A phenylalanine sits in a loop of this binding site, offering an aromatic ring amid charged neighbors. It belongs to the target, a dinitrogenase iron-molybdenum cofactor biosynthesis domain-containing protein from a Deltaproteobacteria bacterium.

Target sequence: MKLAIPVFRDRVSPRFDFSPEIWIVEVEKGEVIGKERIPTQNLSLLQRLEQVTANGVEKVICGGIDGFCVNQLGGRGIEVVQDVIGEAEVVLTDFLKGRLRPGFRCERKRRRRCRGKEAAWRNEG

The starting design is an 81-residue minibinder that meets the site with two helices: MDESQMSPEELLVKYRGQLRHLRKIMKSLQEDIDYFEEQVKENQGDPEKVKKYKEDAKVDKEFLEAVHEKYMEIKKKLMAV

Folding the sequences together gives this model.
Amino acid sequence: MKLAIPVFRDRVSPRFDFSPEIWIVEVEKGEVIGKERIPTQNLSLLQRLEQVTANGVEKVICGGIDGFCVNQLGGRGIEVVQDVIGEAEVVLTDFLKGRLRPGFRCERKRRRRCRGKEAAWRNEG
Amino acid sequence: MDESQMSPEELLVKYRGQLRHLRKIMKSLQEDIDYFEEQVKENQGDPEKVKKYKEDAKVDKEFLEAVHEKYMEIKKKLMAV
């Protein structure tokens, strides 16, 4: 399985649609077997989406992401785990160990606009 | 596509689109920063929540600076076309 994580200063990027790099992480049987850091600061949004698709990514773990991007990734068979906050390595570890819990999170002023979304989560660290 | 292979008209369209998108990102980040700062005020009785929300706001402010730097870079390119 391959994951993509947009990263800013070793943290999950606050936004999917801008980050200096994207980590492509290959996982087998709950273990990281490969990790590549792709510079992405100069990519357009469409180029960013194509980079994720071309690498055979199955899941994206990211911070804030617009409905357009979720739909584009979903149309390519890519699942999105959104509204994630934390250090990228810790988030990755927690995800692989099943410590990240899906559910609904509407902690912002715009809670009503968050109806029907998968839960956001924080790393436990 | 390499920018050296683009017409001036194509570059203008590209840069204007990028600037519009970066402005949208900056607006969203400011809204998130405002939310985290409000959560600090609302959770004064819980030191661990205050610490987390302050850090969230700090990270988003640093990220906003990085987005703004990219915005200024693209703006400079647009003005040079």

Every structure and binding outcome here is computed, and nothing has been measured. Each candidate alters the template, meaning the best design so far, and its changes carry forward only if it ranks higher.

## Candidate 1: Y35M+E62Y+F63I

Binder Y35 touches target E107 and R108, E62 pairs with target R9, and F63 nestles among target F8, P14, R15 and F18. What if all three change?

Prediction: Binding is expected to be much weaker. M35 loses contact, Y62 gives up the salt bridge, and I63 misses target R15. Any of these losses could contribute.

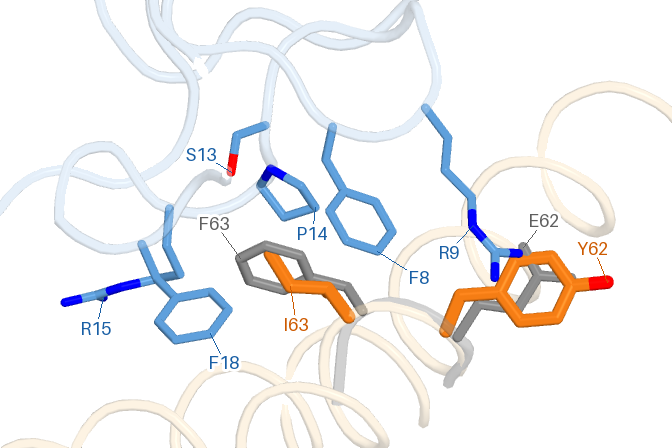
F63I and E62Y near target F8, R9, P14, R15 and F18, with old side chains gray, new ones orange and target residues blue. Here and below, any dashes link polar atoms that lie close in one sampled model; some don't hold up in repeat predictions, and the text doesn't count them.

## Candidate 2: L22E+S28V+K70I

Binder L22 grazes target F18, S28 hydrogen-bonds to target R15, and K70 lies against target F18 while bonding to N42. What does swapping their polarity do?

Prediction: The candidate ranks far lower and cannot be placed reliably on the target. Valine and isoleucine side chains cannot form hydrogen bonds, which may be part of the reason.

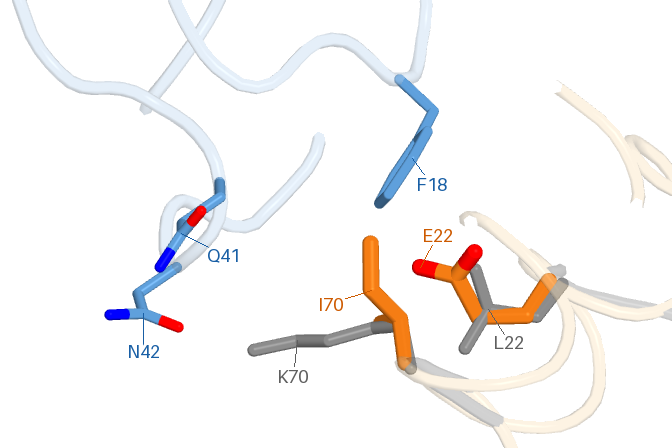
K70I and L22E, overlaid on the template's pose, near target F18, Q41 and N42.

## Candidate 3: K24W+A66F

Binder K24 forms a salt bridge with target D66, while the binder's own A66 touches target F8. Do aromatic rings suit these spots?

Prediction: Together they are predicted to diminish binding sharply. W24 meets target I85 and W121, and F66 meets target F8, P14 and F18. However, the binder shifts, losing the salt bridge and its contacts from H21 and I25 to target D17, which may outweigh the gains.

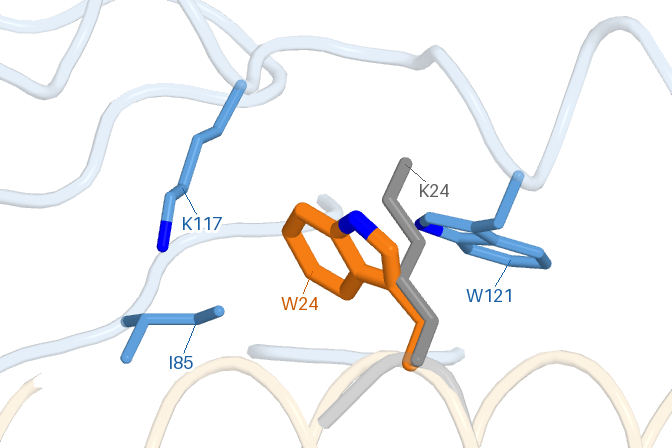
K24W near target I85, K117 and W121, with the template overlaid on the new pose.

## Candidate 4: E31W+Y35Q+E38Q

Of these first-helix residues, only Y35 steadily touches the target, at E107 and R108. Can the aromatic ring move to position 31?

Prediction: This version ranks lower. W31 reaches target R112, but Q35 holds nothing, and the shifted binder loses the contacts of S28 and L29 with target R15, a plausible cost.

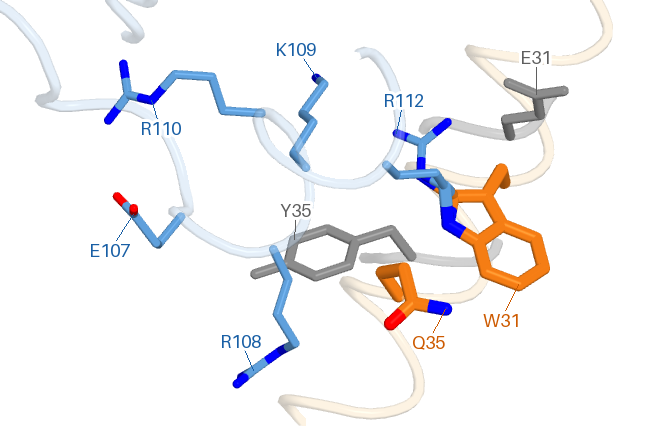
Y35Q and E31W near target E107, R108 and R112.

## Candidate 5: E38Q+V59S+F63W

Binder E38 has no lasting partner, V59 leans on target R11, and F63 contacts target F8 and F18. What about a smaller residue at 59 and a larger one at 63?

Prediction: The ranking falls steeply, and no dependable binding arrangement emerges. Serine may offer too little nonpolar surface, or tryptophan may fit poorly.

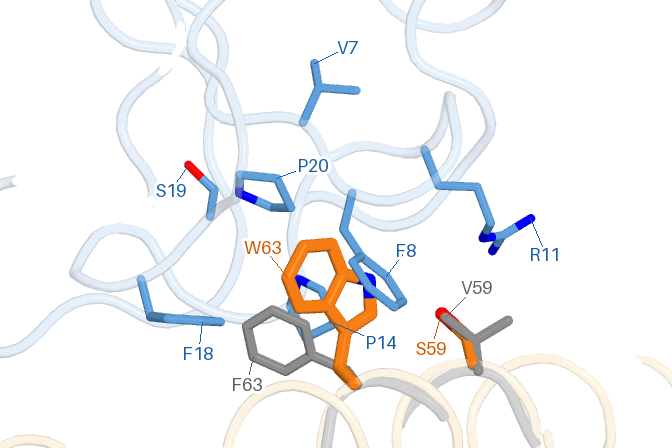
F63W and V59S, overlaid on the template's pose, near target F8, R11, P14 and F18.

## Candidate 6: L22K+E62V

Binder L22 brushes target F18, while E62 touches target F8 and pairs with R9. What if one gains a charge and the other loses it?

Prediction: Modelled binding is weaker. K22 rests on target F18 and V62 on target F8 and R9. Valine lacks both glutamate's reach and its charge, a possible cause, though L22K may contribute.

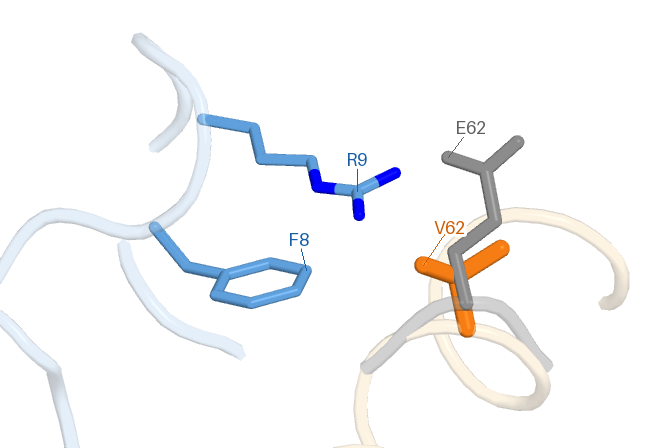
E62V beside target F8 and R9.

## Candidate 7: D56W+L64K

On the second helix, D56 touches target I85 and L64 has no steady contact. How do tryptophan and lysine fare?

Prediction: The pair ranks higher and becomes the template. W56 lies against target I85, and binder Y35 and F36 gain contact with target F104. A nonpolar ring probably suits isoleucine better than a carboxylate does. K64 stays off the target, although neither change is tested alone.

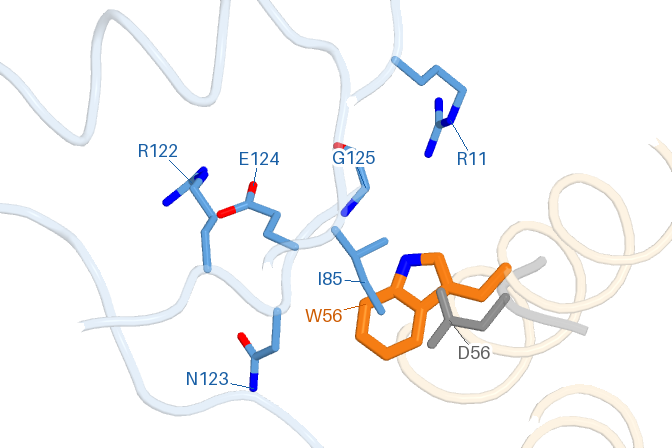
D56W near target R11, I85 and R122.

## Candidate 8: E31R+A66F

Binder E31 has no steady partner, and A66 touches target F8. Does a charge reversal plus a larger side chain matter?

Prediction: The ranking is about the same, so neither change is kept. F66 spreads across target F8, F18 and P20, and R31 skims target R108. The added contact brings no clear benefit.

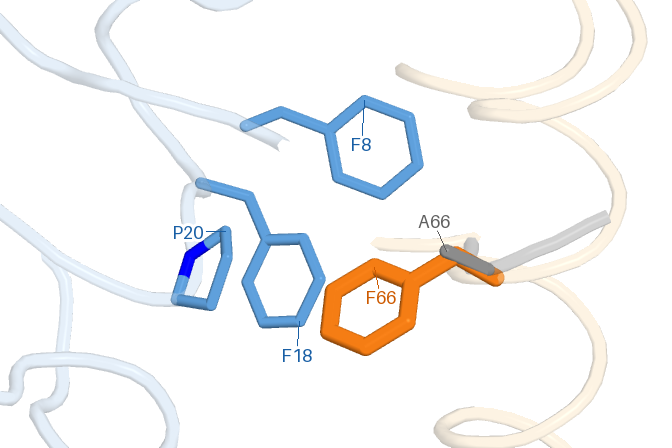
A66F among target F8, F18 and P20.

## Candidate 9: E31A+E55Y+F63L

Binder E31 is free, E55 forms a salt bridge with target R11, and F63 touches target F8, P14, R15 and F18. What happens without these acids and this ring?

Prediction: Computed binding is far weaker, and the binder shifts. A31 remains free, Y55 only grazes target R9, and L63 misses target R15. Both the lost bridge and the altered shape at 63 are suspects.

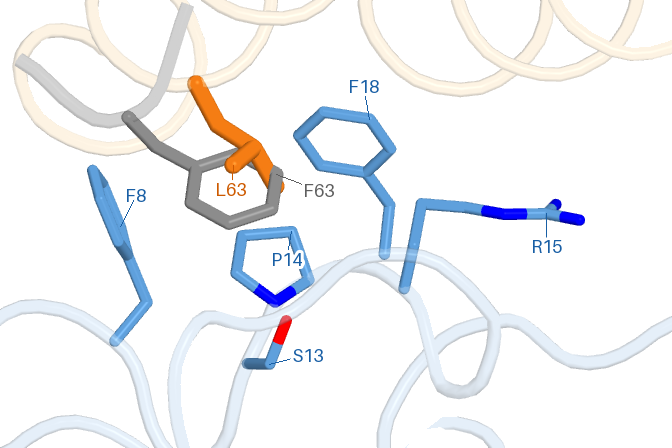
F63L among target F8, P14, R15 and F18.

## Candidate 10: Y35V+F63Y

Binder Y35 now rests on target F104, while F63 sits by target P14 and F18. What if the first shrinks and the second gains a hydroxyl?

Prediction: The design ranks lower. Y63 keeps the ring's contacts and hydrogen-bonds to the backbone of target F18. Yet the binder moves, V35 meets target R111, and F36 leaves target F104. Losing that aromatic packing may cost more than the bond returns.

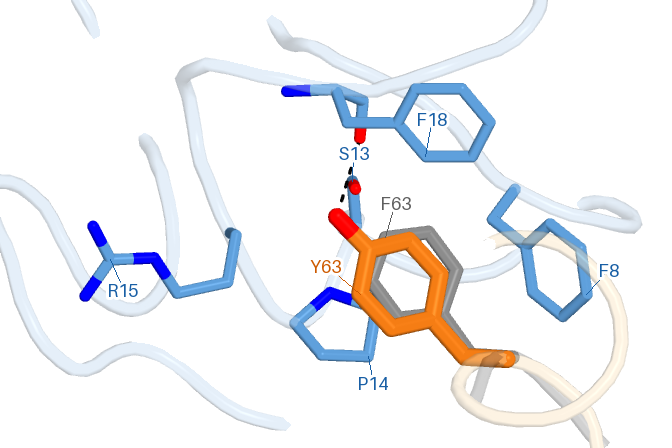
F63Y among target F8, P14, R15 and F18.

## Candidate 11: E31R+K70G

Binder E31 is unengaged, whereas K70 lies along target F18 and hydrogen-bonds to N42 and the Q41 backbone. How do arginine and glycine compare?

Prediction: They are predicted to diminish binding, and neither holds the target. Glycine is the likelier cause, since it removes those contacts and tends to destabilize helices.

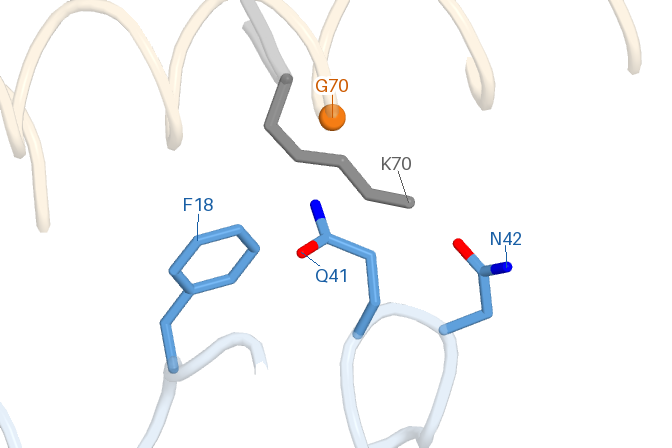
K70G near target F18, Q41 and N42.

## Candidate 12: E31Y+D32E+Q39M

Binder D32 pairs with target R105, while E31 and Q39 lack steady partners. What does a longer acid with less polar neighbors do?

Prediction: Expected binding hardly changes. E32 preserves the salt bridge and touches target F104, while Y31 and M39 stay unengaged. Either acid seems acceptable here.

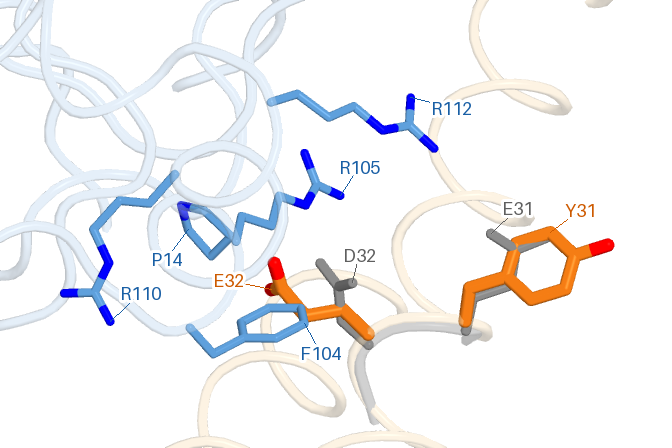
D32E and E31Y near target F104, R105 and R112.

## Candidate 13: M1L+E62D+A66R

Binder M1 grazes target Q47, E62 pairs with target R9, and both E62 and A66 touch target F8. How does this trio of changes fare?

Prediction: It ranks much lower. L1 loses contact, but D62 keeps the salt bridge despite leaving target F8, which R66 still touches. The contacts do not readily explain so large a drop.

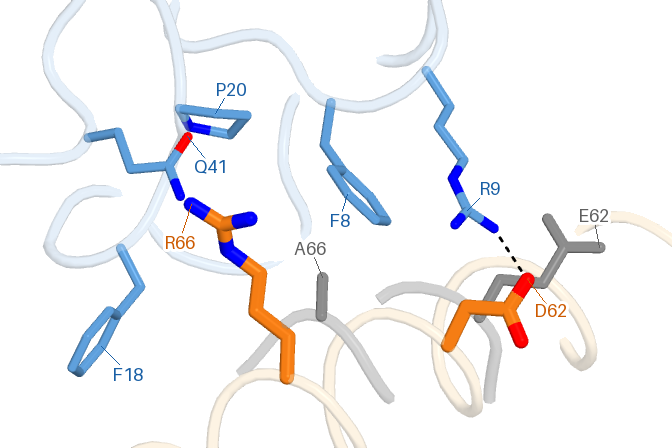
E62D and A66R near target F8, R9 and F18.

## Candidate 14: E31R+V59F+A66F

Binder V59 touches target R11, A66 touches target F8, and E31 is free. What happens when V59F joins the changes from candidate 8?

Prediction: The combination is predicted to boost binding, and all three changes enter the template. F59 contacts target F8, R11 and P14, F66 covers target F8, F18 and P20, and R31 stays free. The binder shifts, bringing L22 and I25 onto target F18 and L29 onto target P14, while E62 leaves target F8.

Only V59F separates this from candidate 8, so it makes the difference in this setting, probably by extending the nonpolar cluster around binder F63.

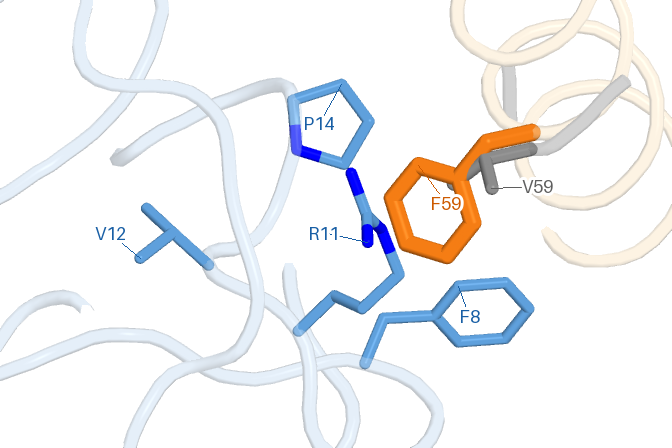
V59F near target F8, R11, V12 and P14.

## Candidate 15: F36Y+Y53F+F63W

Binder F36 touches target F104, Y53 has no steady contact, and F63 meets target F8, P14, R15 and F18. Are the aromatics interchangeable?

Prediction: Modelled binding is much weaker, even though Y36 and W63 keep their packing and add hydrogen bonds to target R105 and S13, respectively. F53 also reaches target F104. The binder shifts, but the contacts alone leave the decline unexplained.

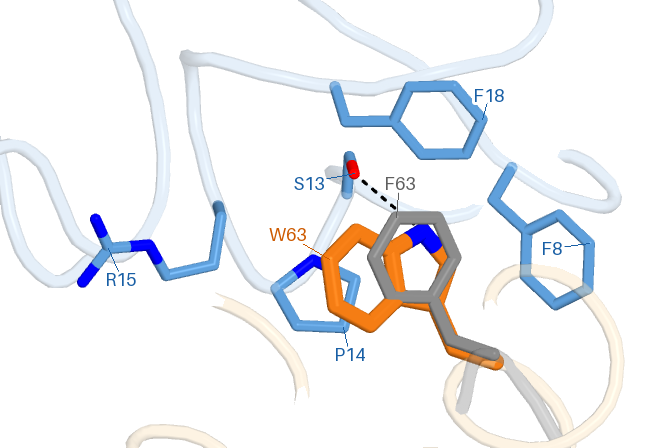
F63W among target F8, S13, P14, R15 and F18.

## Candidate 16: Q18E+E65A

Neither Q18 nor E65 of the binder steadily touches the target. Does relocating a negative charge between them matter?

Prediction: The candidate ranks about level with the template, presumably because both new residues also stay off the target.

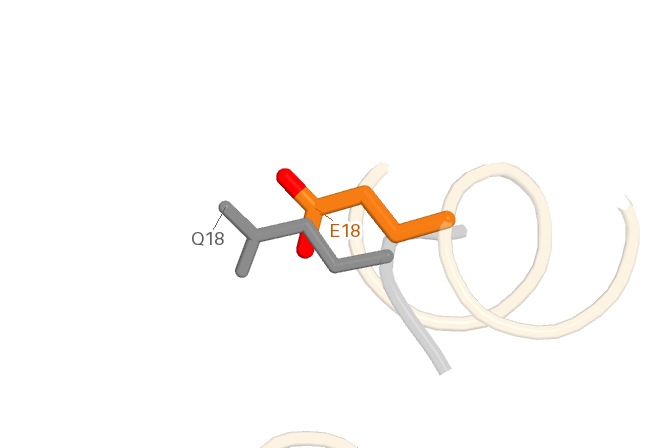
The binder's Q18E, with no target residue close enough to draw.

## Candidate 17: D32N+K70H

Binder D32 pairs with target R105, and K70 engages target F18 and N42. Can asparagine and histidine stand in?

Prediction: Computed binding is essentially unchanged, and the template stays. N32 loses the salt bridge. As the binder shifts, H70 keeps target F18 and hydrogen-bonds to target Q41, which binder F66 now touches too. Gains and losses may cancel.

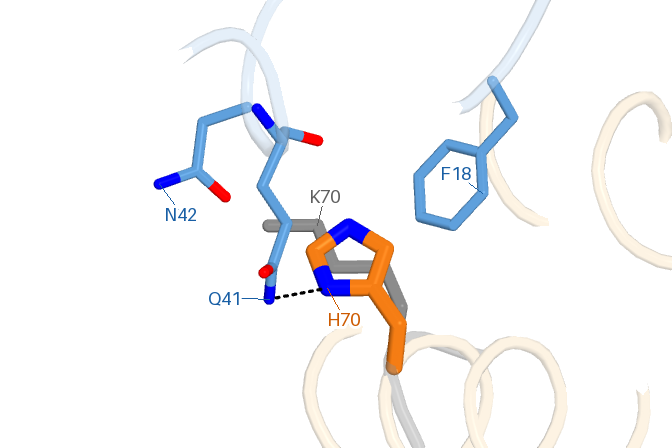
K70H near target F18, Q41 and N42.

## What this target wants

The best design is candidate 14, which carries E31R+D56W+V59F+L64K+A66F and ranks higher than the start, with a confidently predicted interface: MDESQMSPEELLVKYRGQLRHLRKIMKSLQRDIDYFEEQVKENQGDPEKVKKYKEWAKFDKEFKEFVHEKYMEIKKKLMAV

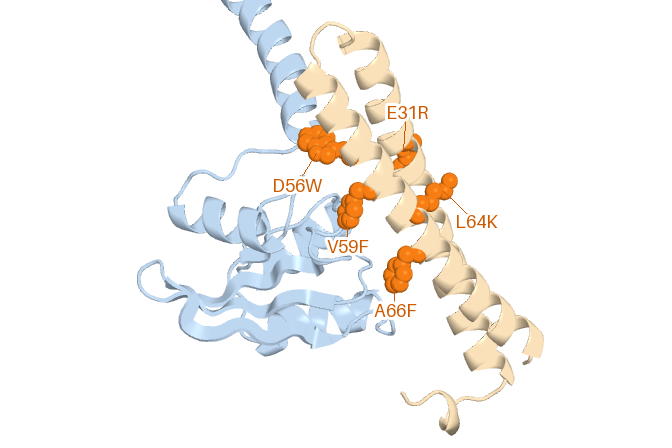
The final complex, with the target pale blue, the binder pale orange and side chains that differ from the start as orange spheres.

The predictions favor an aromatic stripe along the binder's second helix: W56 against target I85, then F59, F63 and F66 across target F8, P14 and F18. F59 has the clearest individual support, while R31 and K64 may simply be passengers. From the first helix, L22, I25 and L29 add nonpolar packing, and Y35 and F36 cover target F104.

Around that core, the favored design uses polar partners: binder H21 with target D17, K24 with target D66, S28 with target R15, and E62 with target R9. Position 70 appears to suit lysine or histidine, which both pack and hydrogen-bond, and position 32 seems tolerant.

The predictions argue against replacing binder F63, E62 or Y35, or removing the polar side chain at 70. Every candidate that does so ranks lower, though always alongside other changes.